The target is UPF0102 protein CODIS_00140, from Gammaproteobacteria.

Target sequence: MIAKHLEYGQQAEQQALDFLQSRGLRLQERNFRCKTGEIDLVMRDAGTLVFVEVRFRQSNDFGRALETVTASKQRKLLATANRYIQMKRIDSACRFDIVALNGSGSTPMEWIKNAIQIAW

Starting minibinder sequence: QKKLTKEELKNIGTSLQLRMDPYINSGDLKSKAKKLKKAFKKFIKKQDKKTLKELIEAFEEFFKEVKKNKKIPSFIVKFLEKVLKKLKKLLQ

In silico complex, binder last:
Amino acid sequence: MIAKHLEYGQQAEQQALDFLQSRGLRLQERNFRCKTGEIDLVMRDAGTLVFVEVRFRQSNDFGRALETVTASKQRKLLATANRYIQMKRIDSACRFDIVALNGSGSTPMEWIKNAIQIAW
Amino acid sequence: QKKLTKEELKNIGTSLQLRMDPYINSGDLKSKAKKLKKAFKKFIKKQDKKTLKELIEAFEEFFKEVKKNKKIPSFIVKFLEKVLKKLKKLLQ
Repeated sequence: MIAKHLEYGQQAEQQALDFLQSRGLRLQERNFRCKTGEIDLVMRDAGTLVFVEVRFRQSNDFGRALETVTASKQRKLLATANRYIQMKRIDSACRFDIVALNGSGSTPMEWIKNAIQIAW
Repeated sequence: QKKLTKEELKNIGTSLQLRMDPYINSGDLKSKAKKLKKAFKKFIKKQDKKTLKELIEAFEEFFKEVKKNKKIPSFIVKFLEKVLKKLKKLLQ
């Protein structure tokens, strides 16, 4: 049971990666982790570095295609992305995208570009 | 030079925030950052020459404060400089 849930999450991440690659994005890194959190995928869309959060909702998301990322999760994602930028000395434009997968099949994948706005 | 789309301008804004957020914590830098944010939002919405000039002016004030802060890594300062040059090019 637990192993199956982990397997679904890894399959969702792989499906999101395959989808984004089919749209012309190139993979830079997977599962970047640091003390502040983790980023599922780091991709390139031409010259723009794209931090991707992959969300998987199994069959219980009737009528709700995508929930917004909570403020706490956003803070963790932003802190982790900042560490990535510092460590890799990234000098290009960056953005955050969300790829949401639903197990229902009616809207199997939704890609929201620039899904997270950072307040100054 | 081509105009920037709203999406491209939002990406630039996110890129600036990601790099500067750890350093914007007090004083003149924080004040100038707030002005810059407002100028960015206004330019993204209107995308006219007046708001672009206002954005560049706010960016220059912000960049002056950034250069005073020796804790900010040089690669971040260079990125900000590239952004400012790109915005100034849009006026030409």

All structures and binding outcomes described here came from calculation, and none was measured.

## Variant 1: R19P

Binder R19, in helix 1, lay against target I85 and hydrogen-bonded to the backbone of target I90 and S92. Its replacement with proline was predicted to be tolerated, and the starting sequence remained the working design.

P19 only grazed target N82 and I85. Elsewhere, binder M20 reached target W120 and binder D21 reached target I118, while some other contacts lapsed. Proline cannot make arginine's hydrogen bonds, so these were apparently dispensable here, perhaps because the new contacts compensated.

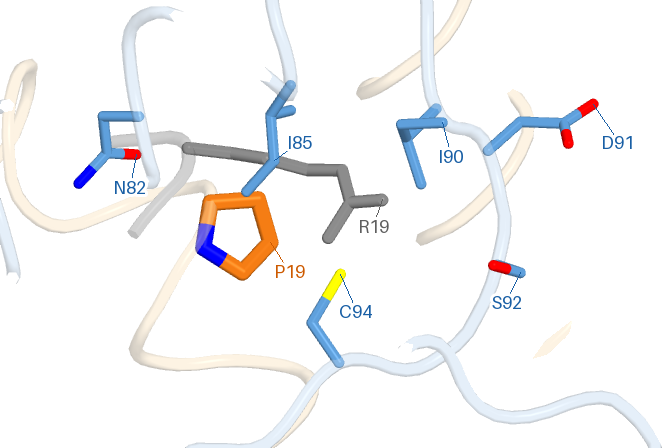
R19P near target I85, I90 and S92, with the old side chain in gray, the new one in orange and target residues in blue. Throughout, dashed lines are the polar contacts of just the one model drawn; the description keeps to bonds found in a majority of the models.

## Variant 2: L18F

Binder L18, also in helix 1, sat among target F51, L78, I85 and F96, and its backbone hydrogen-bonded to target N82. The calculation disfavored phenylalanine here, and the replacement was dropped.

No reliable model of the complex emerged. Phenylalanine suits a hydrophobic site chemically, but its broad, rigid ring may have been too large for this one.

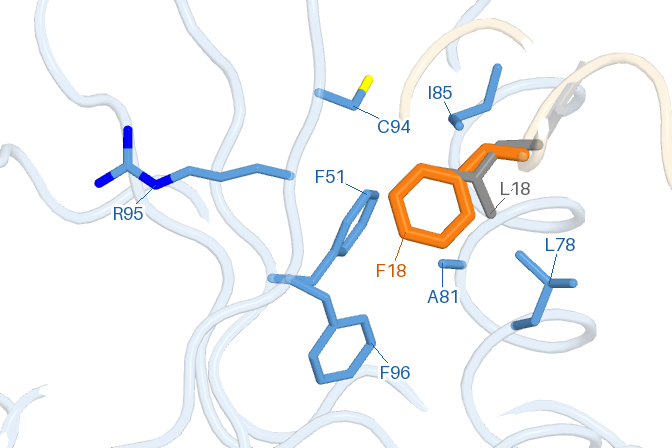
L18F with target F51, L78, I85 and F96.

## Variant 3: R19W

Tryptophan took the place of binder R19, which touched target I85 and bonded to the loop backbone at target I90 and S92. This variant was predicted to bind worse and was set aside.

Its position on the target was uncertain. Since proline had been tolerated, lost hydrogen bonds are an incomplete explanation; the bulky indole may have been hard to accommodate.

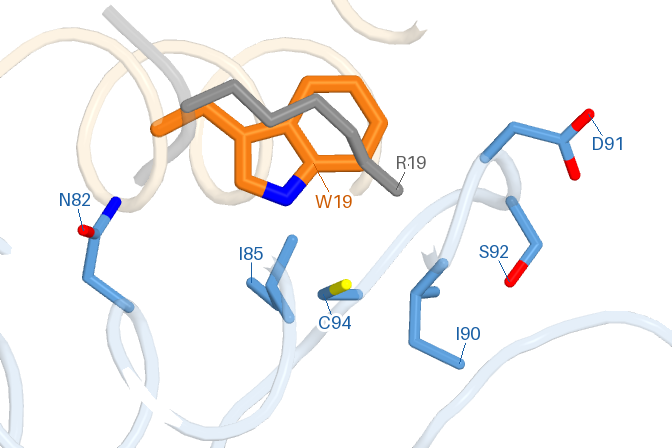
R19W beside target I85, I90 and S92.

## Variant 4: R19L

The same binder arginine, spanning target I85, I90 and S92, became leucine. Predicted affinity decreased sharply, so the working design kept R19.

The calculation could not place this binder with confidence. A branched hydrocarbon may sit poorly beside polar backbone groups, although the contacts do not explain why leucine fared so much worse than proline.

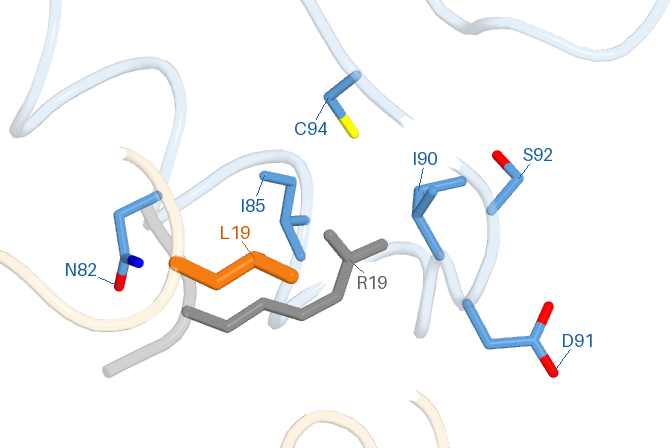
R19L with target N82, I85, I90 and S92.

## Variant 5: Q17F, F75L and F79M

Binder Q17, in helix 1, hydrogen-bonded to the backbone of target I118 and touched target I118, A119 and W120. In binder helix 4, F75 rested on target I85, Q86 and R89, and F79 on target D91 and S92. Together, the three replacements were predicted to diminish binding, and none was kept.

F17 still met target A119 and W120 but lost I118, while L75 and M79 had no consistent target contact. Binder S15 also lost its bond to the backbone of target C94. Despite a few gains elsewhere, loosening several patches at once probably hurt, but no single replacement can be blamed.

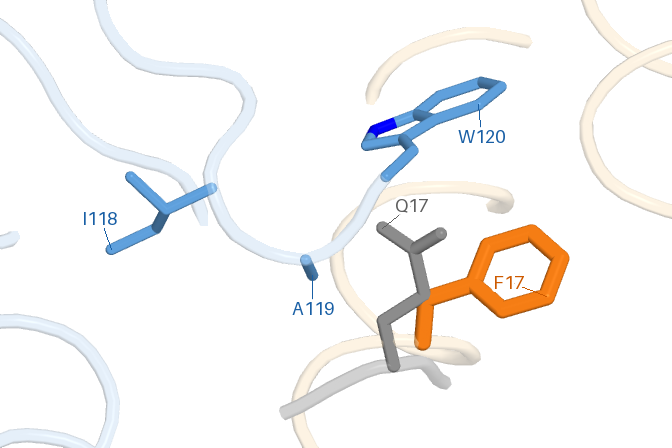
Q17F beside target I118, A119 and W120.

## Variant 6: F79Y

Binder F79 lay against the target loop at D91 and S92. Tyrosine left predicted affinity about the same and was not adopted at this point.

Y79 retained both contacts, although the salt bridge from binder K82 to target D91 disappeared. This polar surface seemed to accept either ring, with no evident benefit from the hydroxyl.

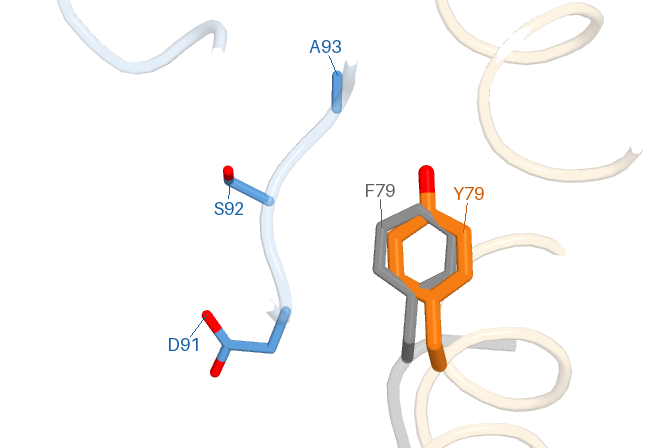
F79Y next to target D91, S92 and A93.

## Variant 7: P22Q

Binder P22, in helix 1, touched target N82. Glutamine was predicted to be tolerated, and the working design did not change.

Q22 hydrogen-bonded to target N82 and Q86, and binder Q17 gained a bond to the backbone of target A119. Amides pair readily, but such bonds often merely substitute for bonds to water, which may be why they brought no advantage.

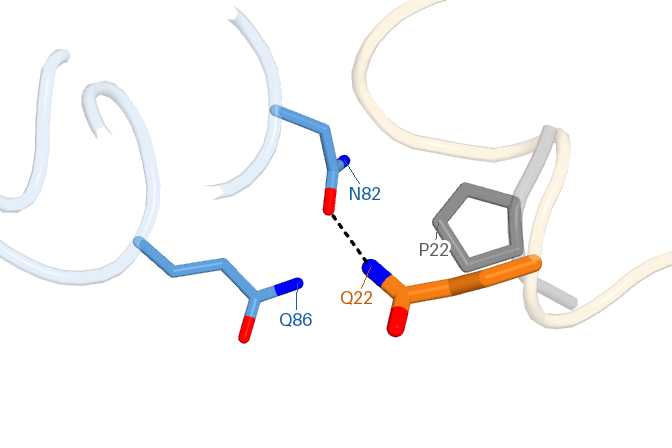
P22Q with target N82 and Q86.

## Variant 8: S15Y

Binder S15, in helix 1, sat against target A93 and hydrogen-bonded to the backbone of target C94, a strand residue. Replacing it with tyrosine was predicted to be damaging, and serine stayed.

The calculation gave no dependable bound arrangement. Serine reaches a backbone only at close range, so there was probably little room for an aromatic ring that holds its hydroxyl much farther out.

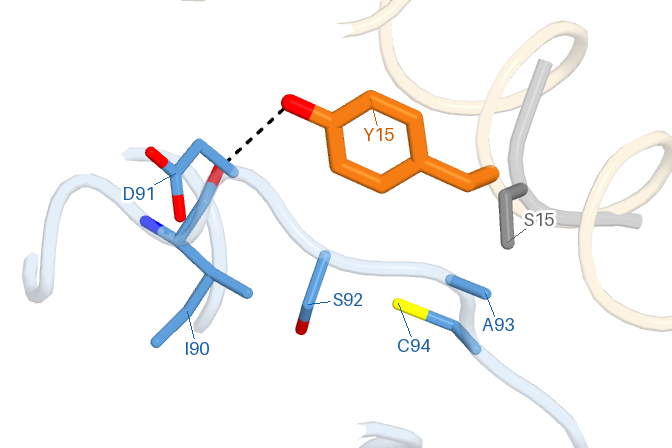
S15Y beside target S92, A93 and C94.

## Variant 9: Q17E, R19G and P22L

All three replacements fell in binder helix 1, where Q17 met target I118 through W120, R19 met target I85, I90 and S92, and P22 met target N82. The calculation strongly disfavored the combination, which was discarded.

There was no trustworthy complex to inspect. Glutamate lacks glutamine's hydrogen-bond donor, and glycine tends to destabilize helices. Either could have contributed, as could the leucine.

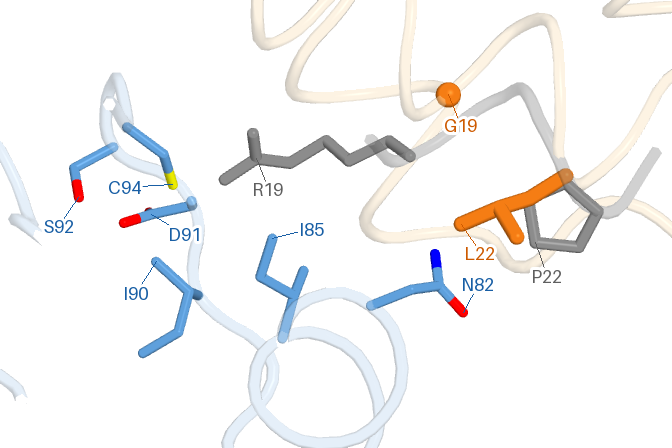
R19G and P22L, with the variant laid onto the earlier design's pose, near target N82, I85, I90 and S92.

## Variant 10: A33S

Binder A33, in helix 2, touched W120, the last residue of the target sequence. With serine there, the design was predicted to bind about equally well, and alanine was retained.

S33 had no lasting target contact, and binder I24 also left target W120. However, binder F40 and K41 now reached that tryptophan, suggesting that it could settle against other neighbors.

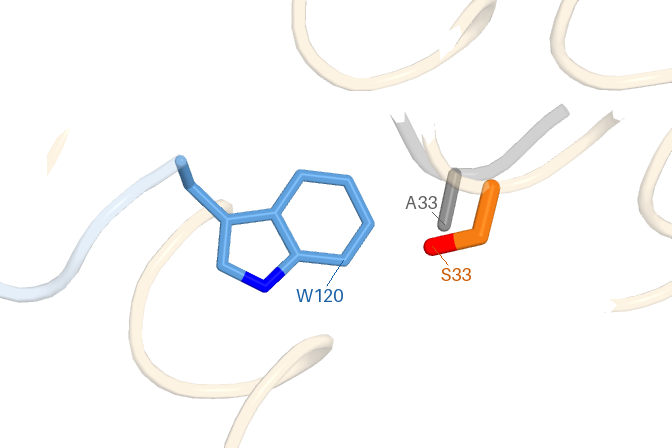
A33S next to target W120.

## Variant 11: K37Q

Binder K37, one turn farther along helix 2, also lay against target W120. Glutamine was predicted to boost binding, and this variant became the working design.

Q37 hydrogen-bonded to the backbone of target I118 and W120. Binder M20 and K34 gained contact with target W120, while binder L16 and L36 lost it. An amide can both donate and accept hydrogen bonds, whereas lysine's side chain only donates, so glutamine probably secured the target's tail more effectively.

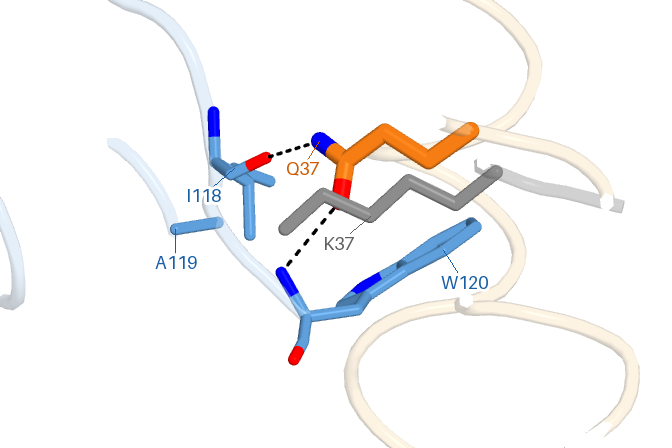
K37Q with target I118, A119 and W120.

## Variant 12: Q17M

In the new working design, binder Q17 touched target I118 and W120 and bonded to the I118 backbone. The calculation was indifferent to methionine, which was not carried forward.

M17 kept both contacts without the hydrogen bond, amid mixed gains and losses elsewhere. A flexible side chain of similar length apparently served as well as the amide.

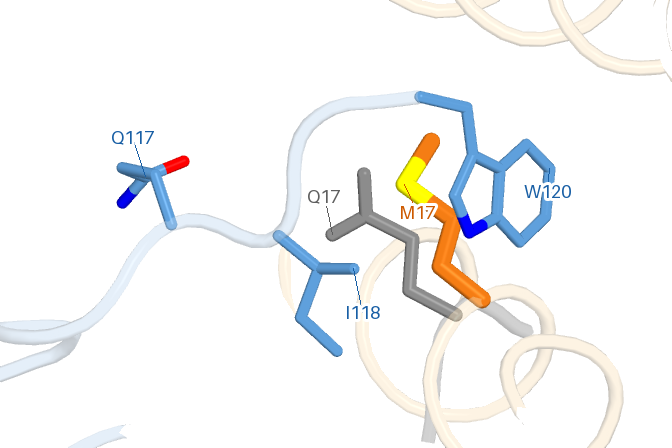
Q17M beside target Q117, I118 and W120.

## Variant 13: L18I

Binder L18 now touched target F51, L78 and I85, with its backbone bonded to target N82. Isoleucine greatly increased predicted affinity and joined Q37 in the working design.

I18 kept those interactions and added contact with target A81, N82 and F96. Binder T14 also reached target F96, and binder D21 reached target L78. Isoleucine has the same atoms as leucine but branches closer to the backbone. Given the phenylalanine result, this site probably rewarded shape more than bulk.

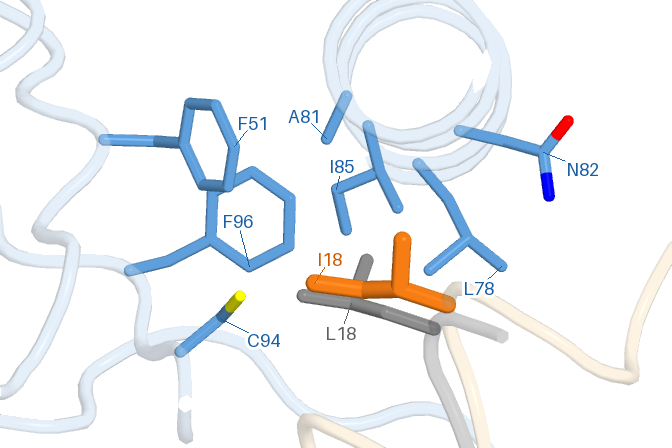
L18I among target F51, L78, A81, I85 and F96.

## Variant 14: P22Y, Q37M and F75Y

Binder P22 touched target N82, and binder F75 touched target Q86. Binder Q37 bonded to the backbone of target I118 and W120 and lay against target A119 and W120. This set of replacements was predicted to be severely damaging and was not retained.

Y22 only brushed target N82, Y75 still met target Q86, and M37 kept just the contact with target W120. Losing the two backbone bonds is a plausible cause, consistent with K37Q, but the tyrosines may share responsibility.

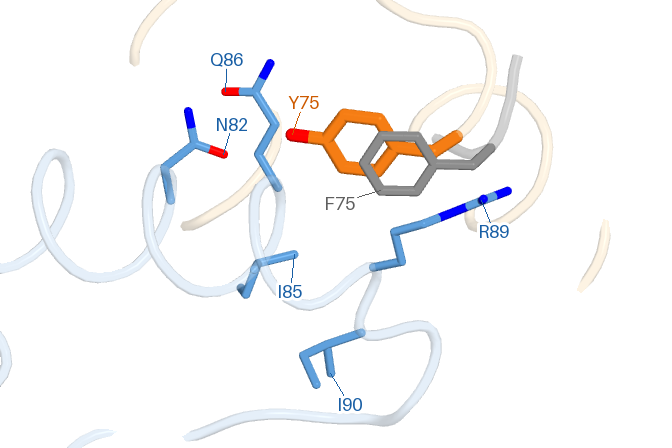
F75Y near target I85, Q86 and R89.

## Variant 15: T14S, L16I and F79Y

In binder helix 1, T14 touched target R95 and F96 and hydrogen-bonded to target N114, while L16 only grazed target W120. Binder F79 lay against target D91. The calculation favored the combination, and all three replacements entered the working design.

S14 retained target R95 and the N114 bond but lost F96. I16 and Y79 made only faint target contacts. Binder I18 gained target C94 and R95 while leaving L78 and its side contact with N82. Removing threonine's methyl may have let helix 1 settle toward that strand, but the contacts do not establish which replacement helped.

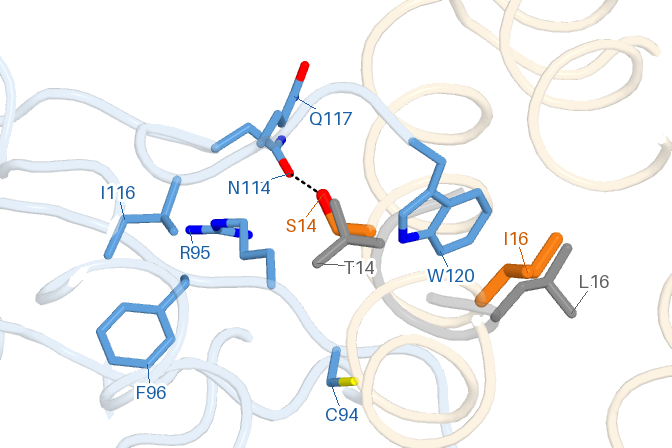
T14S and L16I with target R95, F96, N114 and W120.

## Variant 16: Q17M

Binder Q17 by now touched target L78, Q117, I118 and W120, and still bonded to the I118 backbone. Methionine was again predicted to be tolerated, and glutamine stayed.

M17 preserved all these contacts except the hydrogen bond. The same result in two backgrounds suggested that filling this space mattered more than polarity.

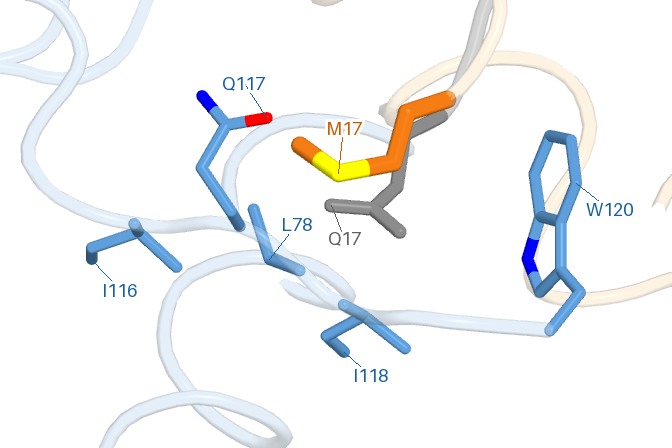
Q17M among target L78, Q117, I118 and W120.

## Variant 17: A33S

Binder A33 still rested against target W120 when serine was tried again. This time the variant was predicted to bind far worse, and it was dropped.

S33 scarcely reached the tryptophan. Binder M20 and D21 lost their interactions with it, although binder I16 and L36 gained contact, and binder Q17 no longer nestled against target I118. The tail may have become more dependent on one arrangement since serine was first tolerated. A neutral result need not survive other changes to a design.

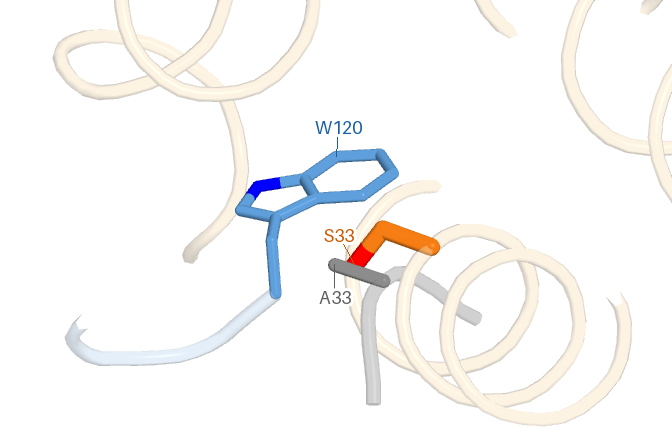
A33S beside target W120.

## Variant 18: F75L

Binder F75, in helix 4, lay against target I85 and Q86. Leucine made little difference to predicted affinity, and the working design kept phenylalanine.

L75 touched target R89 instead, while binder I76 took up contact with target Q86. The aromatic ring therefore seemed unnecessary in this background, perhaps because a neighbor could cover part of its surface.

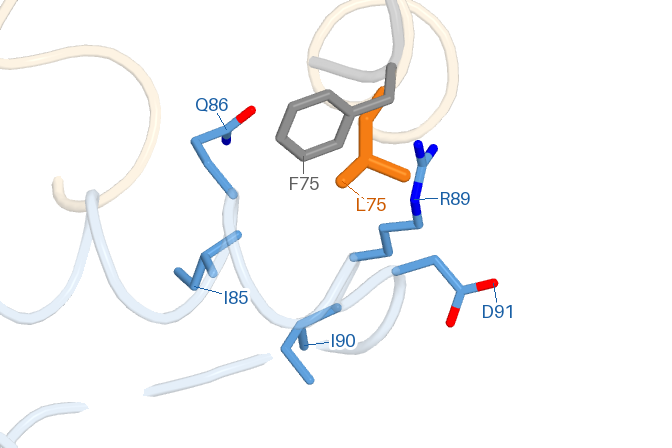
F75L with target I85, Q86 and R89.

## Variant 19: K10N, I24K and K30Y

Binder K10, in helix 1, just reached target N114. Binder I24, in a loop, rested on target W120, which binder K30 in helix 2 only skimmed. Predicted affinity decreased with the three replacements, and none was adopted.

N10 remained marginal, K24 still touched target W120, and Y30 both touched that residue and bonded to its backbone. However, binder S15 lost a bond to the backbone of target C94, binder Q17 left target L78, and binder I18 left target F51. Disturbance along helix 1 may have outweighed the gains, though no replacement was tested alone.

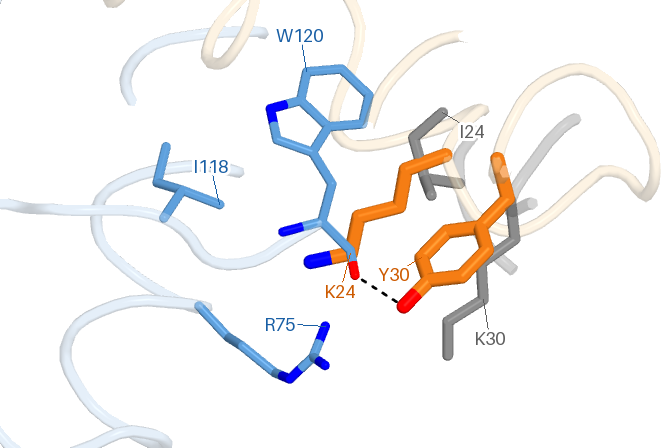
I24K and K30Y near target R75, I118 and W120.

## The final design

The best design overall was variant 15, carrying T14S, L16I, L18I, K37Q and F79Y. It was predicted to bind far better than the start, with a confidently modelled interface.

Final sequence: QKKLTKEELKNIGSSIQIRMDPYINSGDLKSKAKKLQKAFKKFIKKQDKKTLKELIEAFEEFFKEVKKNKKIPSFIVKYLEKVLKKLKKLLQ

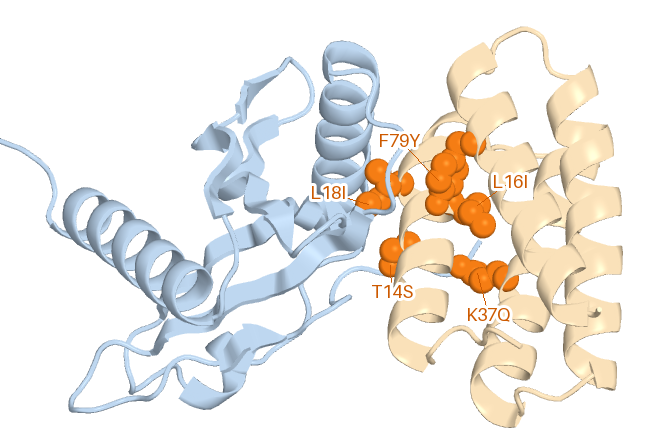
The final complex, with the target in pale blue, the binder in pale orange and side chains that differ from the start as orange spheres.

## What this target wants

The predictions favored an interface centered on binder helix 1. Binder position 18 did best with isoleucine, fitted among target F51, A81, I85, C94 and R95. Small hydroxyl side chains suited binder positions 14 and 15, bonding to target N114 and the C94 backbone, respectively. Binder position 17 accepted a flexible glutamine or methionine against target I118 and W120.

The second favored feature was a cradle for target W120, formed by binder M20, D21, I24, A33, K34 and Q37. Glutamine at binder position 37 supplied hydrogen bonds to the tail's backbone, and alanine was the safer choice at 33. Helix 4 appeared more permissive, tolerating leucine at 75 and tyrosine at 79.

The calculations argued against phenylalanine at binder position 18, tyrosine at 15, tryptophan or leucine in place of arginine at 19, and serine at 33 in the final background. Overall, they favored compact, well-fitting side chains and bonds to the target's backbone over added bulk.